Side-chain replacements in a nanobody designed against a Pseudomonadota thioesterase

The target was a thioesterase from Pseudomonadota.

Target sequence: MEAIQDAISSIDTLQHMGLEILEANDNRLHIRMPKEGNTNHLGGVYAGAIFTLAEFPFGMMYVAKIGLSEMVPVVGEMTIRYLAPASGDLFVDIQVSDDEWDQIVQGTREKGKLKLEREIEVKDADGNVNSIIKATYFSLMLPK

Starting nanobody, numbered sequentially along the chain: EVQLVESGGGLVQAGGSLRLSCVASGIGSLSPVMAWYRQPPGNERDWVATIDSGAPEVADSVKGRFTVSRDNAKNTLYLQMNSLEPEDTATYYCWDVLKRIWGQGTLVTVSS

Co-folded model of the target and the binder:
């Protein structure tokens, strides 16, 4: 998944966050966001950084797996619930099976516009859920 | 109502360069995901490039020669075309992915 590493490095905001890729392949993107560099004015973790950490990984996985020549991903709606103060590093772990990728590709081809819903948990170093994101994406066929 | 307007096409000799522009008219903005297509004379429309909020992708046939970019402050999508070949002759269209609208097209003719 060098493509994901390159994409993160090419985006100023993501590069500033100091993200550490723990695992990246077609089926998993596991990322640590350090608290340092992502603090709010009170010394906790900035809520916008938590949202960003949860937001960007799925779209990058989609593009790395499927490309942008036939179909594209777009974010439709994202709602975040901040459940606890964040006092340390935060983690996101997005997993997509081969069957799920196949369903996305075939469903998009069949329907032209496929709605994708995912629940994303942002966790602390102890594995406790810090925030939950409900995300709606769309997979859109490009015209031919 | 939003319309897309391409410009920058014309006649150029092989090996030359052109930069195409696509602007959204009125108050609307270009969508976060935009694409370039081209239709060679007498042929079907072909995908050329897509740009989203991350990294762009271009068709294999133009990789290394064409670059897609955007300037959000000017609400403009660009296609930089270098090392043009006669096979690049086509009407070039931009496509707004979210609004699902085409531009009117701009003709590029590459002569030998």
């Amino acid at each position: 998944m060098e493509a994901i590493q390159d994409a993160i490095s090419s985006i100023d905001t993501l590069q500033h966050m100091g993200l550490e890729i723990l695992e990246a392949n077609d089926n998993r993107l596991h990322i640590r966001m350090p608290k340092e560099g992502n603090t709010n004015h009170l010394g906790g973790v900035y809520a916008g950084a938590i949202f960003t950490l949860a937001e960007f990984p799925f779209g990058m996985m989609y593009v790395a797996k499927i490309g942008l020549s036939e179909m594209v991903p777009v974010v439709g709606e994202m709602t975040i619930r901040y459940l606890a103060p964040a006092s340390g590093d935060l983690f996101v772990d997005i997993q997509v099976s081969d069957d799920e990728w196949d369903q996305i590709v075939q469903g998009t081809r069949e329907k032209g516009k496929l709605k994708l819903e995912r629940e994303i948990e942002v966790k602390d170093a102890d594995g406790n859920v810090n925030s939950i994101i409900k995300a709606t994406y769309f997979s859109l066929m490009l015209p031919k | 109502e939003v319309q897309l307007v391409e410009s920058g096409g014309g006649l150029v000799q092989a090996g030359g360069s052109l930069r195409l522009s696509c602007v959204a008219s009125g108050i609307g903005s270009l969508s976060p995901v935009m694409a370039w297509y081209r239709q060679p004379p007498g042929n079907e429309r072909d995908w050329v490039a897509t740009i989203d909020s991350g990294a762009p992708e271009v068709a294999d046939s133009v990789k290394g020669r064409f670059t897609v970019s955007r300037d959000n402050a000017k609400n403009t999508l660009y296609l930089q075309m270098n090392s043009l070949e006669p096979e690049d002759t086509a009407t070039y269209y931009c496509w707004d992915v979210l609004k699902r609208i085409w531009g009117q097209g701009t003709l590029v003719t590459v002569s030998s």

All structures and binding effects described here were predicted by computation, and none was measured.

Variant 1. Asparagine in place of Val33 in CDR1, tyrosine in place of Asp52 in CDR2 and phenylalanine in place of Leu98 in CDR3 gave a nanobody expected to be a much weaker binder than the starting design. Originally, Val33 and Leu98 had rested on the target's strand residues Val72 and Val74, respectively, while Asp52 grazed its Val63 and Leu68. The variant could not be placed reliably on the target, so its contacts were unknown and no single replacement could be blamed. The starting design was retained.

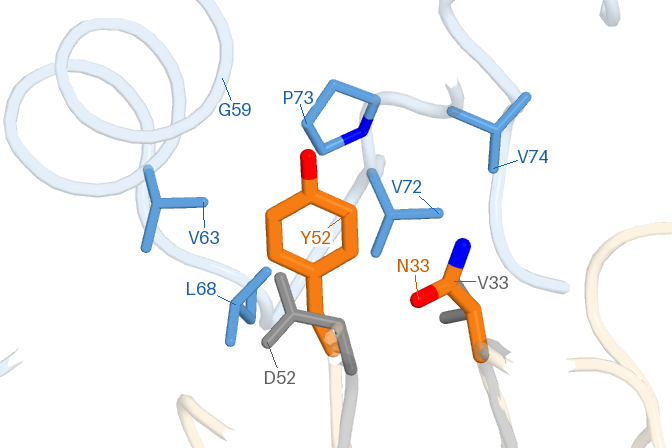
Tyrosine in place of Asp52 and asparagine in place of Val33 near target Val63, Leu68 and Val72, with old side chains in gray, new ones in orange and target residues in blue. Each close-up shows one of several predicted models, with close polar atoms joined by dashes; a bond that most other predictions lack is treated as absent in the text.

Variant 2. With tyrosine in place of Gly54 in CDR2, the nanobody was expected to be a stronger binder. Glycine, having no side chain, had only brushed the target's Ile11. Tyrosine lay against the target's helical residues Phe56, Gly59 and Met60 and formed a hydrogen bond to its Glu55, while the binder's Asp52 settled against target Leu68. The gain probably arose because the ring covered a largely nonpolar surface while its hydroxyl could reach a polar partner. This variant became the best design so far.

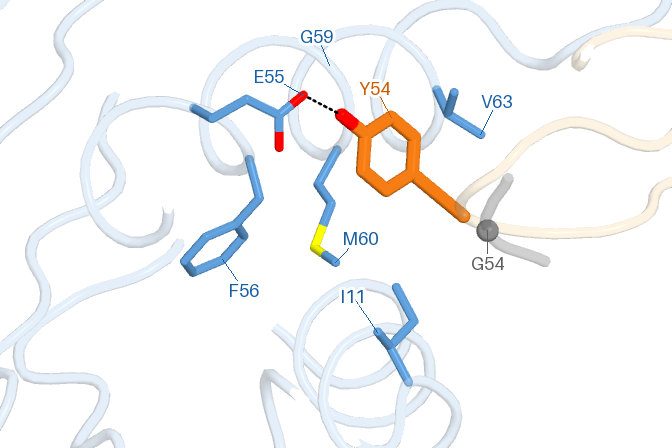
Tyrosine in place of Gly54, with target Glu55, Phe56, Gly59 and Met60.

Variant 3. Arginine in place of Asp52 was expected to make a weaker binder than the best design so far. Like aspartate, arginine lay against the target's Leu68, and it also reached target Pro73. Elsewhere, the binder's Tyr54 picked up target Ile11, and its Val97 picked up target Leu142. These added contacts did not explain the decline, although a long, positively charged side chain may have been costly to accommodate between nonpolar residues. The replacement was dropped.

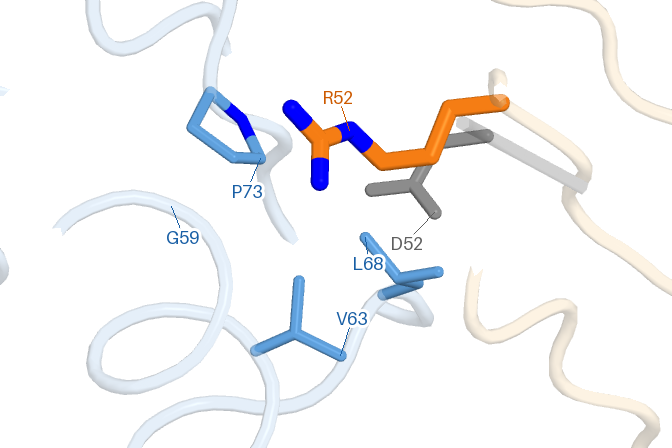
Arginine in place of Asp52, with target Leu68 and Pro73.

Variant 4. Glycine in place of Ser53, leucine in place of Tyr54 and phenylalanine in place of Leu98 yielded what was expected to be a weaker binder. Leu54 kept contact with the target's Met60 but lost the packing on its Phe56 and Gly59 and the hydrogen bond to its Glu55. Gly53 gave up serine's marginal contact with target Ile11, and Phe98 sat on target Val74 as leucine had. The loss of tyrosine's interactions was the likeliest cause, though it was not isolated. None of the replacements was kept.

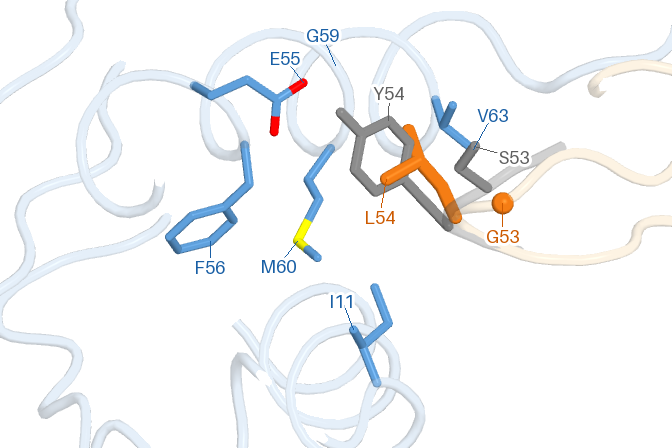
Leucine in place of Tyr54 and glycine in place of Ser53, with target Ile11, Glu55, Phe56 and Met60.

Variant 5. A much weaker binder was expected from tyrosine in place of Val33, tryptophan in place of Pro56 and aspartate in place of Arg100. Whereas valine had touched only the target's Val72, Tyr33 spread over Val72, Pro73 and Val74 and hydrogen-bonded to the Pro73 backbone. Trp56, like proline, hardly met target Leu68, and neither residue at binder position 100 in CDR3 made a lasting contact. The binder's Tyr54 exchanged target Gly59 for Ile11, and its Trp95 and Val97 gained target Leu142. Bulk at position 33 may have shifted the nanobody, but the contacts offered no clear explanation, and the variant was discarded.

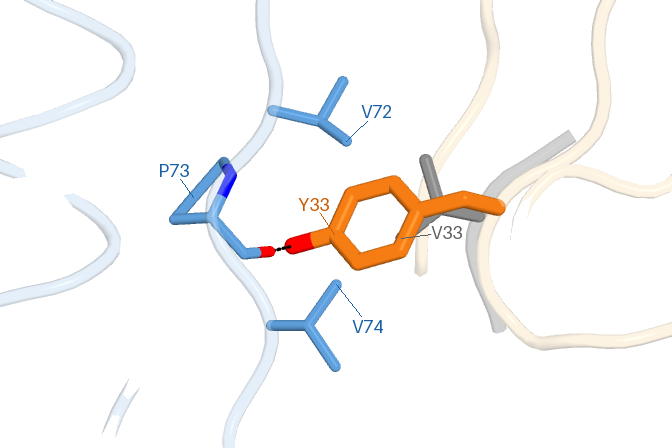
Tyrosine in place of Val33, with target Val72, Pro73 and Val74.

Variant 6. Tyrosine in place of Thr50 in CDR2 was, on its own, expected to produce a much weaker binder. Threonine had both packed against the target's loop residue Leu68 and hydrogen-bonded to its backbone. With tyrosine, no dependable arrangement of the complex emerged. The large ring probably did not fit where a short side chain had approached the target's main chain so closely. Thr50 was retained.

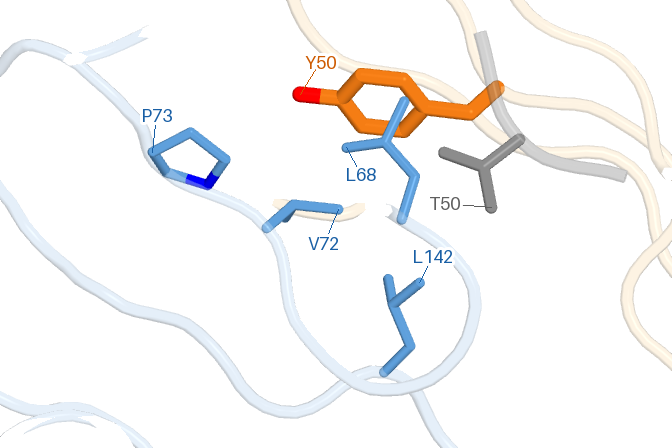
Tyrosine in place of Thr50, with target Leu68, Val72, Pro73 and Leu142.

Variant 7. The nanobody with methionine in place of Glu57 in CDR2 was expected to be about as strong a binder as the best design so far. Glutamate had rested on the target's Leu68 and hydrogen-bonded to its backbone. Methionine lost that bond but lay along target Gly67 and Leu68, and the binder's Val97 gained target Leu142. Nonpolar packing may have compensated for the bond, which was evidently dispensable here. The replacement was not carried forward.

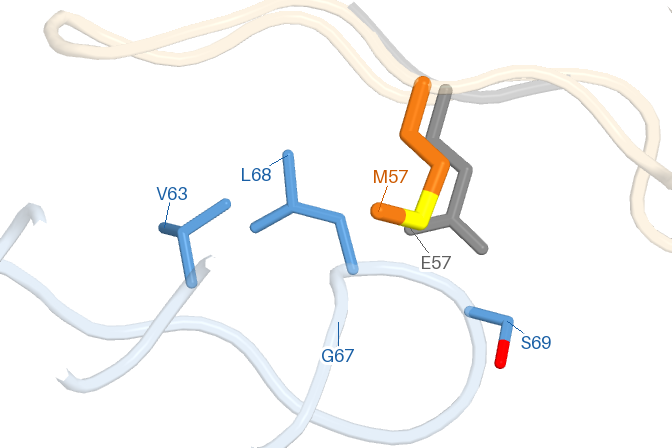
Methionine in place of Glu57, with target Gly67, Leu68 and Ser69.

Variant 8. Combining glutamine in place of Tyr54, phenylalanine in place of Ala55 and valine in place of Leu98 was expected to give a weaker binder. Gln54 touched the target's Ile11 and Met60 but lacked tyrosine's contacts with its Glu55, Phe56 and Gly59. Phe55 packed against target Ala7, Met60 and Val63, where alanine had only skimmed Val63 and Leu68. The shorter Val98 scarcely reached target Val74, although the binder's Val97 gained target Leu142. The new ring apparently could not offset the losses at positions 54 and 98, and the variant was set aside.

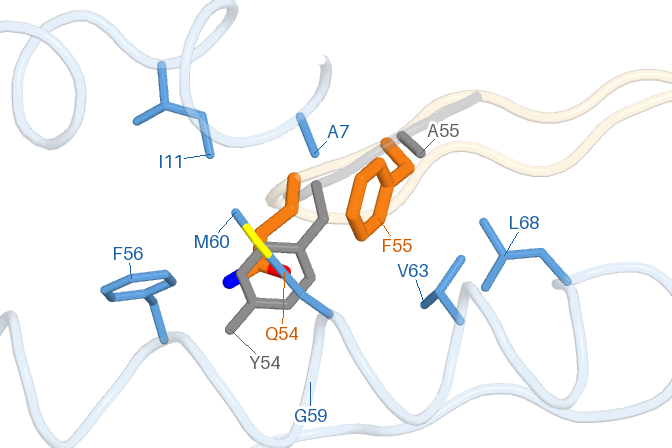
Glutamine in place of Tyr54 and phenylalanine in place of Ala55, with target Ala7, Ile11, Met60 and Val63.

Variant 9. With leucine in place of Val33, tryptophan in place of Tyr54 and glutamine in place of Leu98, a much weaker binder was expected. Leu33 remained on the target's Val72, and the binder's Val97 again gained target Leu142. Trp54 lay against target Ile11 and Met60, without tyrosine's packing on Phe56 and Gly59 or its bond to Glu55. The polar Gln98 made only a glancing contact with target Val74. An aromatic ring at position 54 thus did not ensure tyrosine's fit, although any of the replacements could have contributed to the decline. None was kept.

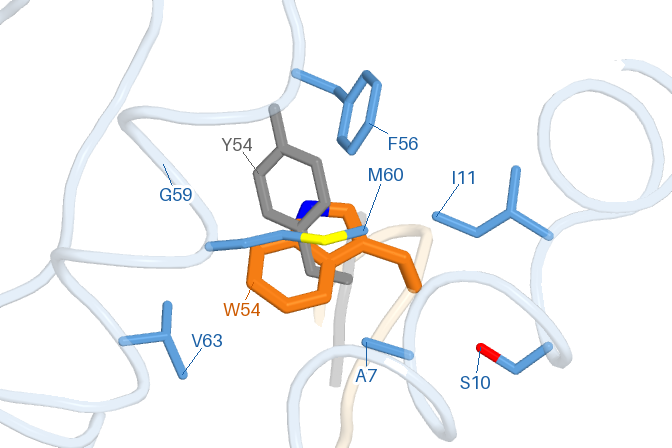
Tryptophan in place of Tyr54, with target Ile11, Phe56, Gly59 and Met60.

Variant 10. Glycine in place of Ser29, alanine in place of Asp52 and aspartate in place of Glu57 were expected to leave an essentially equivalent binder. Position 29 in CDR1 had no persistent contact before or after. Ala52 still rested on the target's Leu68, and Asp57 preserved both the packing on that residue and the bond to its backbone. The binder's Tyr54 added target Val63, and its Val97 added target Leu142. Shorter side chains therefore seemed tolerable at positions 52 and 57, but the best design so far was unchanged.

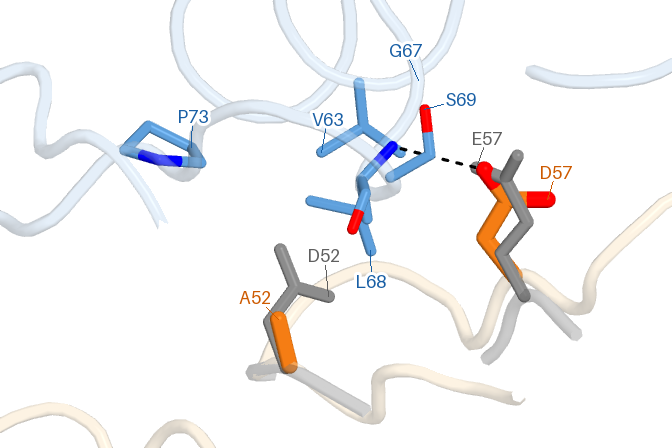
Aspartate in place of Glu57 and alanine in place of Asp52, with target Gly67, Leu68 and Ser69.

Variant 11. Valine in place of Ala55, isoleucine in place of Val97 and valine in place of Leu98 made a nanobody that was expected to be a weaker binder. Val55 met the target's Ala7 rather than skimming its Val63 and Leu68. In CDR3, Ile97 packed against target Val72, Leu140 and Leu142, which valine had touched only lightly, and Val98 stayed on target Val74. The fuller nonpolar packing left the result unexplained, and the replacements were dropped.

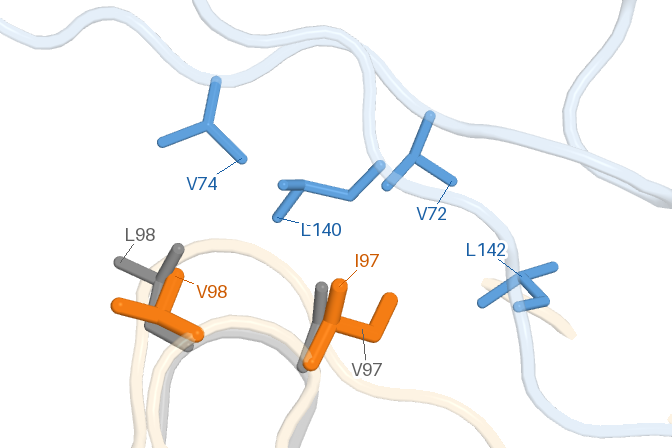
Isoleucine in place of Val97 and valine in place of Leu98, with target Val72, Val74, Leu140 and Leu142.

Variant 12. A stronger binder was expected when CDR2 carried serine in place of Asp52, threonine in place of Pro56 and aspartate in place of Glu57. Contacts with the target's Leu68 were preserved: Ser52 packed against it, Thr56 grazed it, and Asp57 both packed against it and bonded to its backbone. The binder's Tyr54 additionally reached target Pro73. Removing a charge beside a leucine, or releasing proline's backbone constraint, may have helped the loop settle. Asp57 had also appeared in variant 10 without a net gain, and no replacement could be credited alone. All were carried forward in the best design so far.

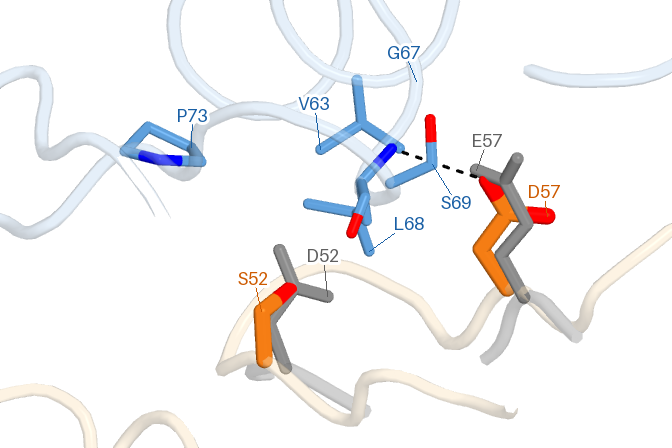
Aspartate in place of Glu57 and serine in place of Asp52, with target Gly67, Leu68 and Ser69.

Variant 13. Alanine in place of Val33, glycine in place of Ala55 and lysine in place of Arg100 were together expected to make a stronger binder. Ala33 kept the contact with the target's Val72, against which the binder's Val97 now packed as well. Gly55 retained only a faint contact with target Leu68, and Lys100, like arginine, had no steady partner. The binder's Ser52 eased away from target Leu68, and its Tyr54 from target Pro73. Smaller residues may have let the loops seat more comfortably, but the contacts did not establish a cause. This variant became the best design so far.

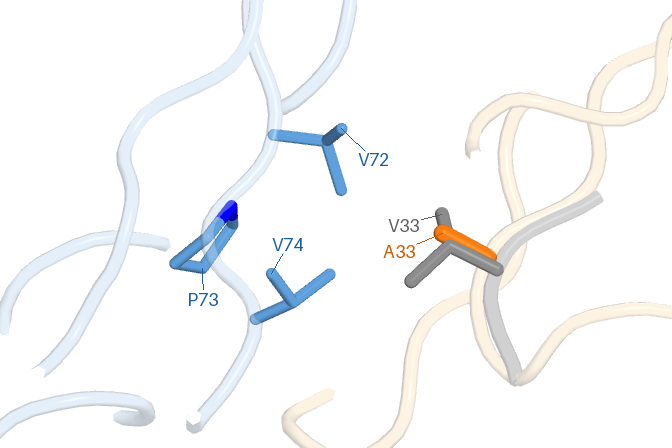
Alanine in place of Val33, with target Val72, Pro73 and Val74.

Variant 14. The nanobody bearing valine in place of Thr50, tyrosine in place of Ser53 and leucine in place of Val97 was expected to be a much weaker binder. Val50 still touched the target's Leu68 but, lacking a hydroxyl, lost the bond to its backbone. Tyr53 found no stable partner, where serine had brushed target Ile11, and Leu97 kept valine's contacts with target Val72, Leu140 and Leu142. The binder's Ala33 left target Val72, its framework Trp47 left Leu68, and its Tyr54 shifted from Met60 toward Pro73 and Val75. Together with variant 6, this suggested that Thr50 helped position the nanobody, although the valine was not tested alone. The variant was discarded.

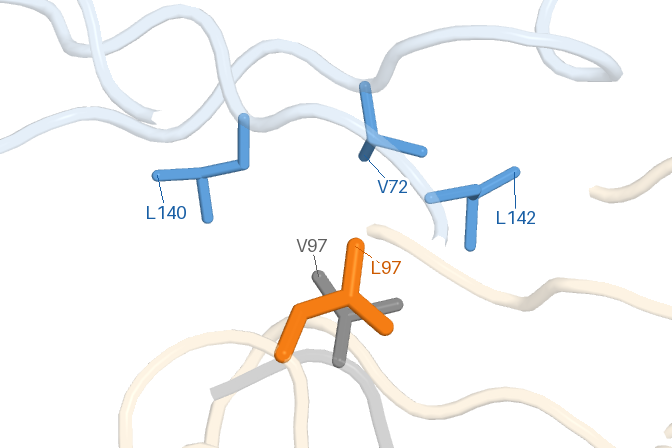
Leucine in place of Val97, with target Val72, Leu140 and Leu142.

Variant 15. Phenylalanine in place of Tyr54, aspartate in place of Gly55 and glutamate in place of Asp57 resulted in what was expected to be a weaker binder. Without the hydroxyl, Phe54 lost the bond to the target's Glu55. It kept target Gly59 but moved from Phe56 and Met60 to Pro73 and Val75. Asp55 only skirted target Val63 and Leu68, and Glu57 maintained aspartate's interactions with Leu68. The hydroxyl may therefore have held the ring against the helix, though a charge beside nonpolar residues at position 55 could also have been costly. The replacements were not kept.

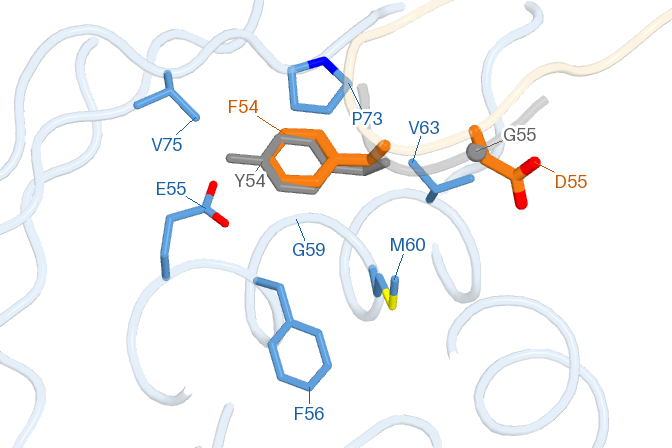
Phenylalanine in place of Tyr54 and aspartate in place of Gly55, with target Glu55, Gly59, Val63, Pro73 and Val75.

Variant 16. With methionine in place of Tyr54, serine in place of Thr56 and tryptophan in place of Val97, the nanobody was expected to be a much weaker binder. Met54 lost the bond to the target's Glu55 and lay among its Phe58, Gly59, Pro73, Val74, Val75 and Tyr137. Ser56 remained marginal to target Leu68, while Trp97 extended valine's contacts to target Glu70, Met71 and Met141. The binder's framework Tyr37 left target Pro143 for Leu142 and the Ser69 backbone, and its Asp57 lost the bond to the Leu68 backbone as Trp47 gained one. The nanobody appeared to have been displaced, perhaps by the bulky tryptophan, and the variant was discarded.

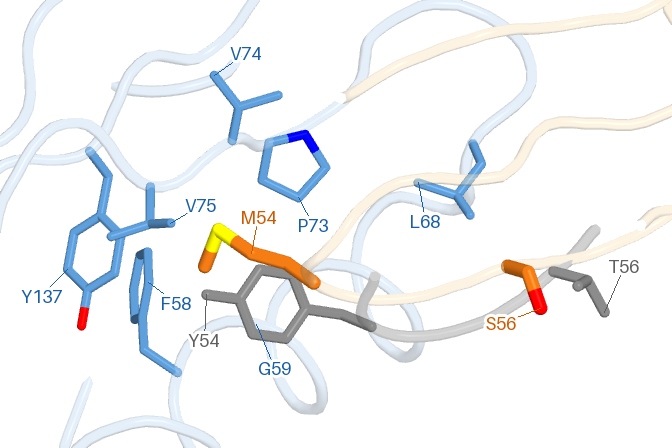
Methionine in place of Tyr54 and serine in place of Thr56, with target Phe58, Gly59, Leu68, Pro73 and Tyr137.

Variant 13 was the best design overall. It carried Ala33, Ser52, Tyr54, Gly55, Thr56, Asp57 and Lys100, had a confidently predicted interface, and was expected to be a much stronger binder than the starting nanobody.

Final sequence: EVQLVESGGGLVQAGGSLRLSCVASGIGSLSPAMAWYRQPPGNERDWVATISSYGTDVADSVKGRFTVSRDNAKNTLYLQMNSLEPEDTATYYCWDVLKKIWGQGTLVTVSS

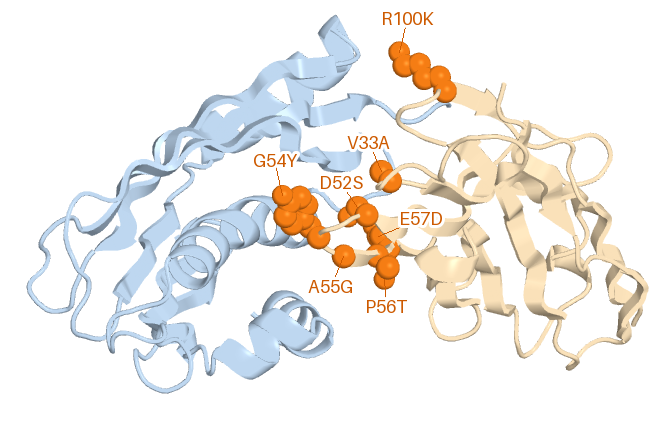
The whole final complex, with the target in pale blue, the binder in pale orange and side chains that differ from the start as orange spheres.

The predictions favored a binder that covered this target's largely nonpolar surface with well-placed hydrogen bonds. The clearest preferences were for tyrosine at binder position 54, lying on the target's helix and bonding to its Glu55, and for the short, hydroxyl-bearing Thr50, bonding to the target's Leu68 backbone. Binder position 57 also engaged Leu68 but tolerated aspartate, glutamate or methionine. The favored design placed a small alanine at position 33 against target Val72, the nonpolar Val97 against target Val72, Leu140 and Leu142, and Leu98 against target Val74. Its Trp47 rested on target Leu68 and Ser69, and its Tyr37, Trp95 and Trp102 gathered around target Pro143, although these binder residues were never varied. Small residues appeared to suit positions 52 and 55.

The predictions disfavored tyrosine at position 50 and arginine at position 52. They also disfavored every variant that removed Tyr54, replaced Leu98 or enlarged position 33, 55 or 97, although those replacements always came with others. Added contacts alone were a poor guide to predicted binding strength.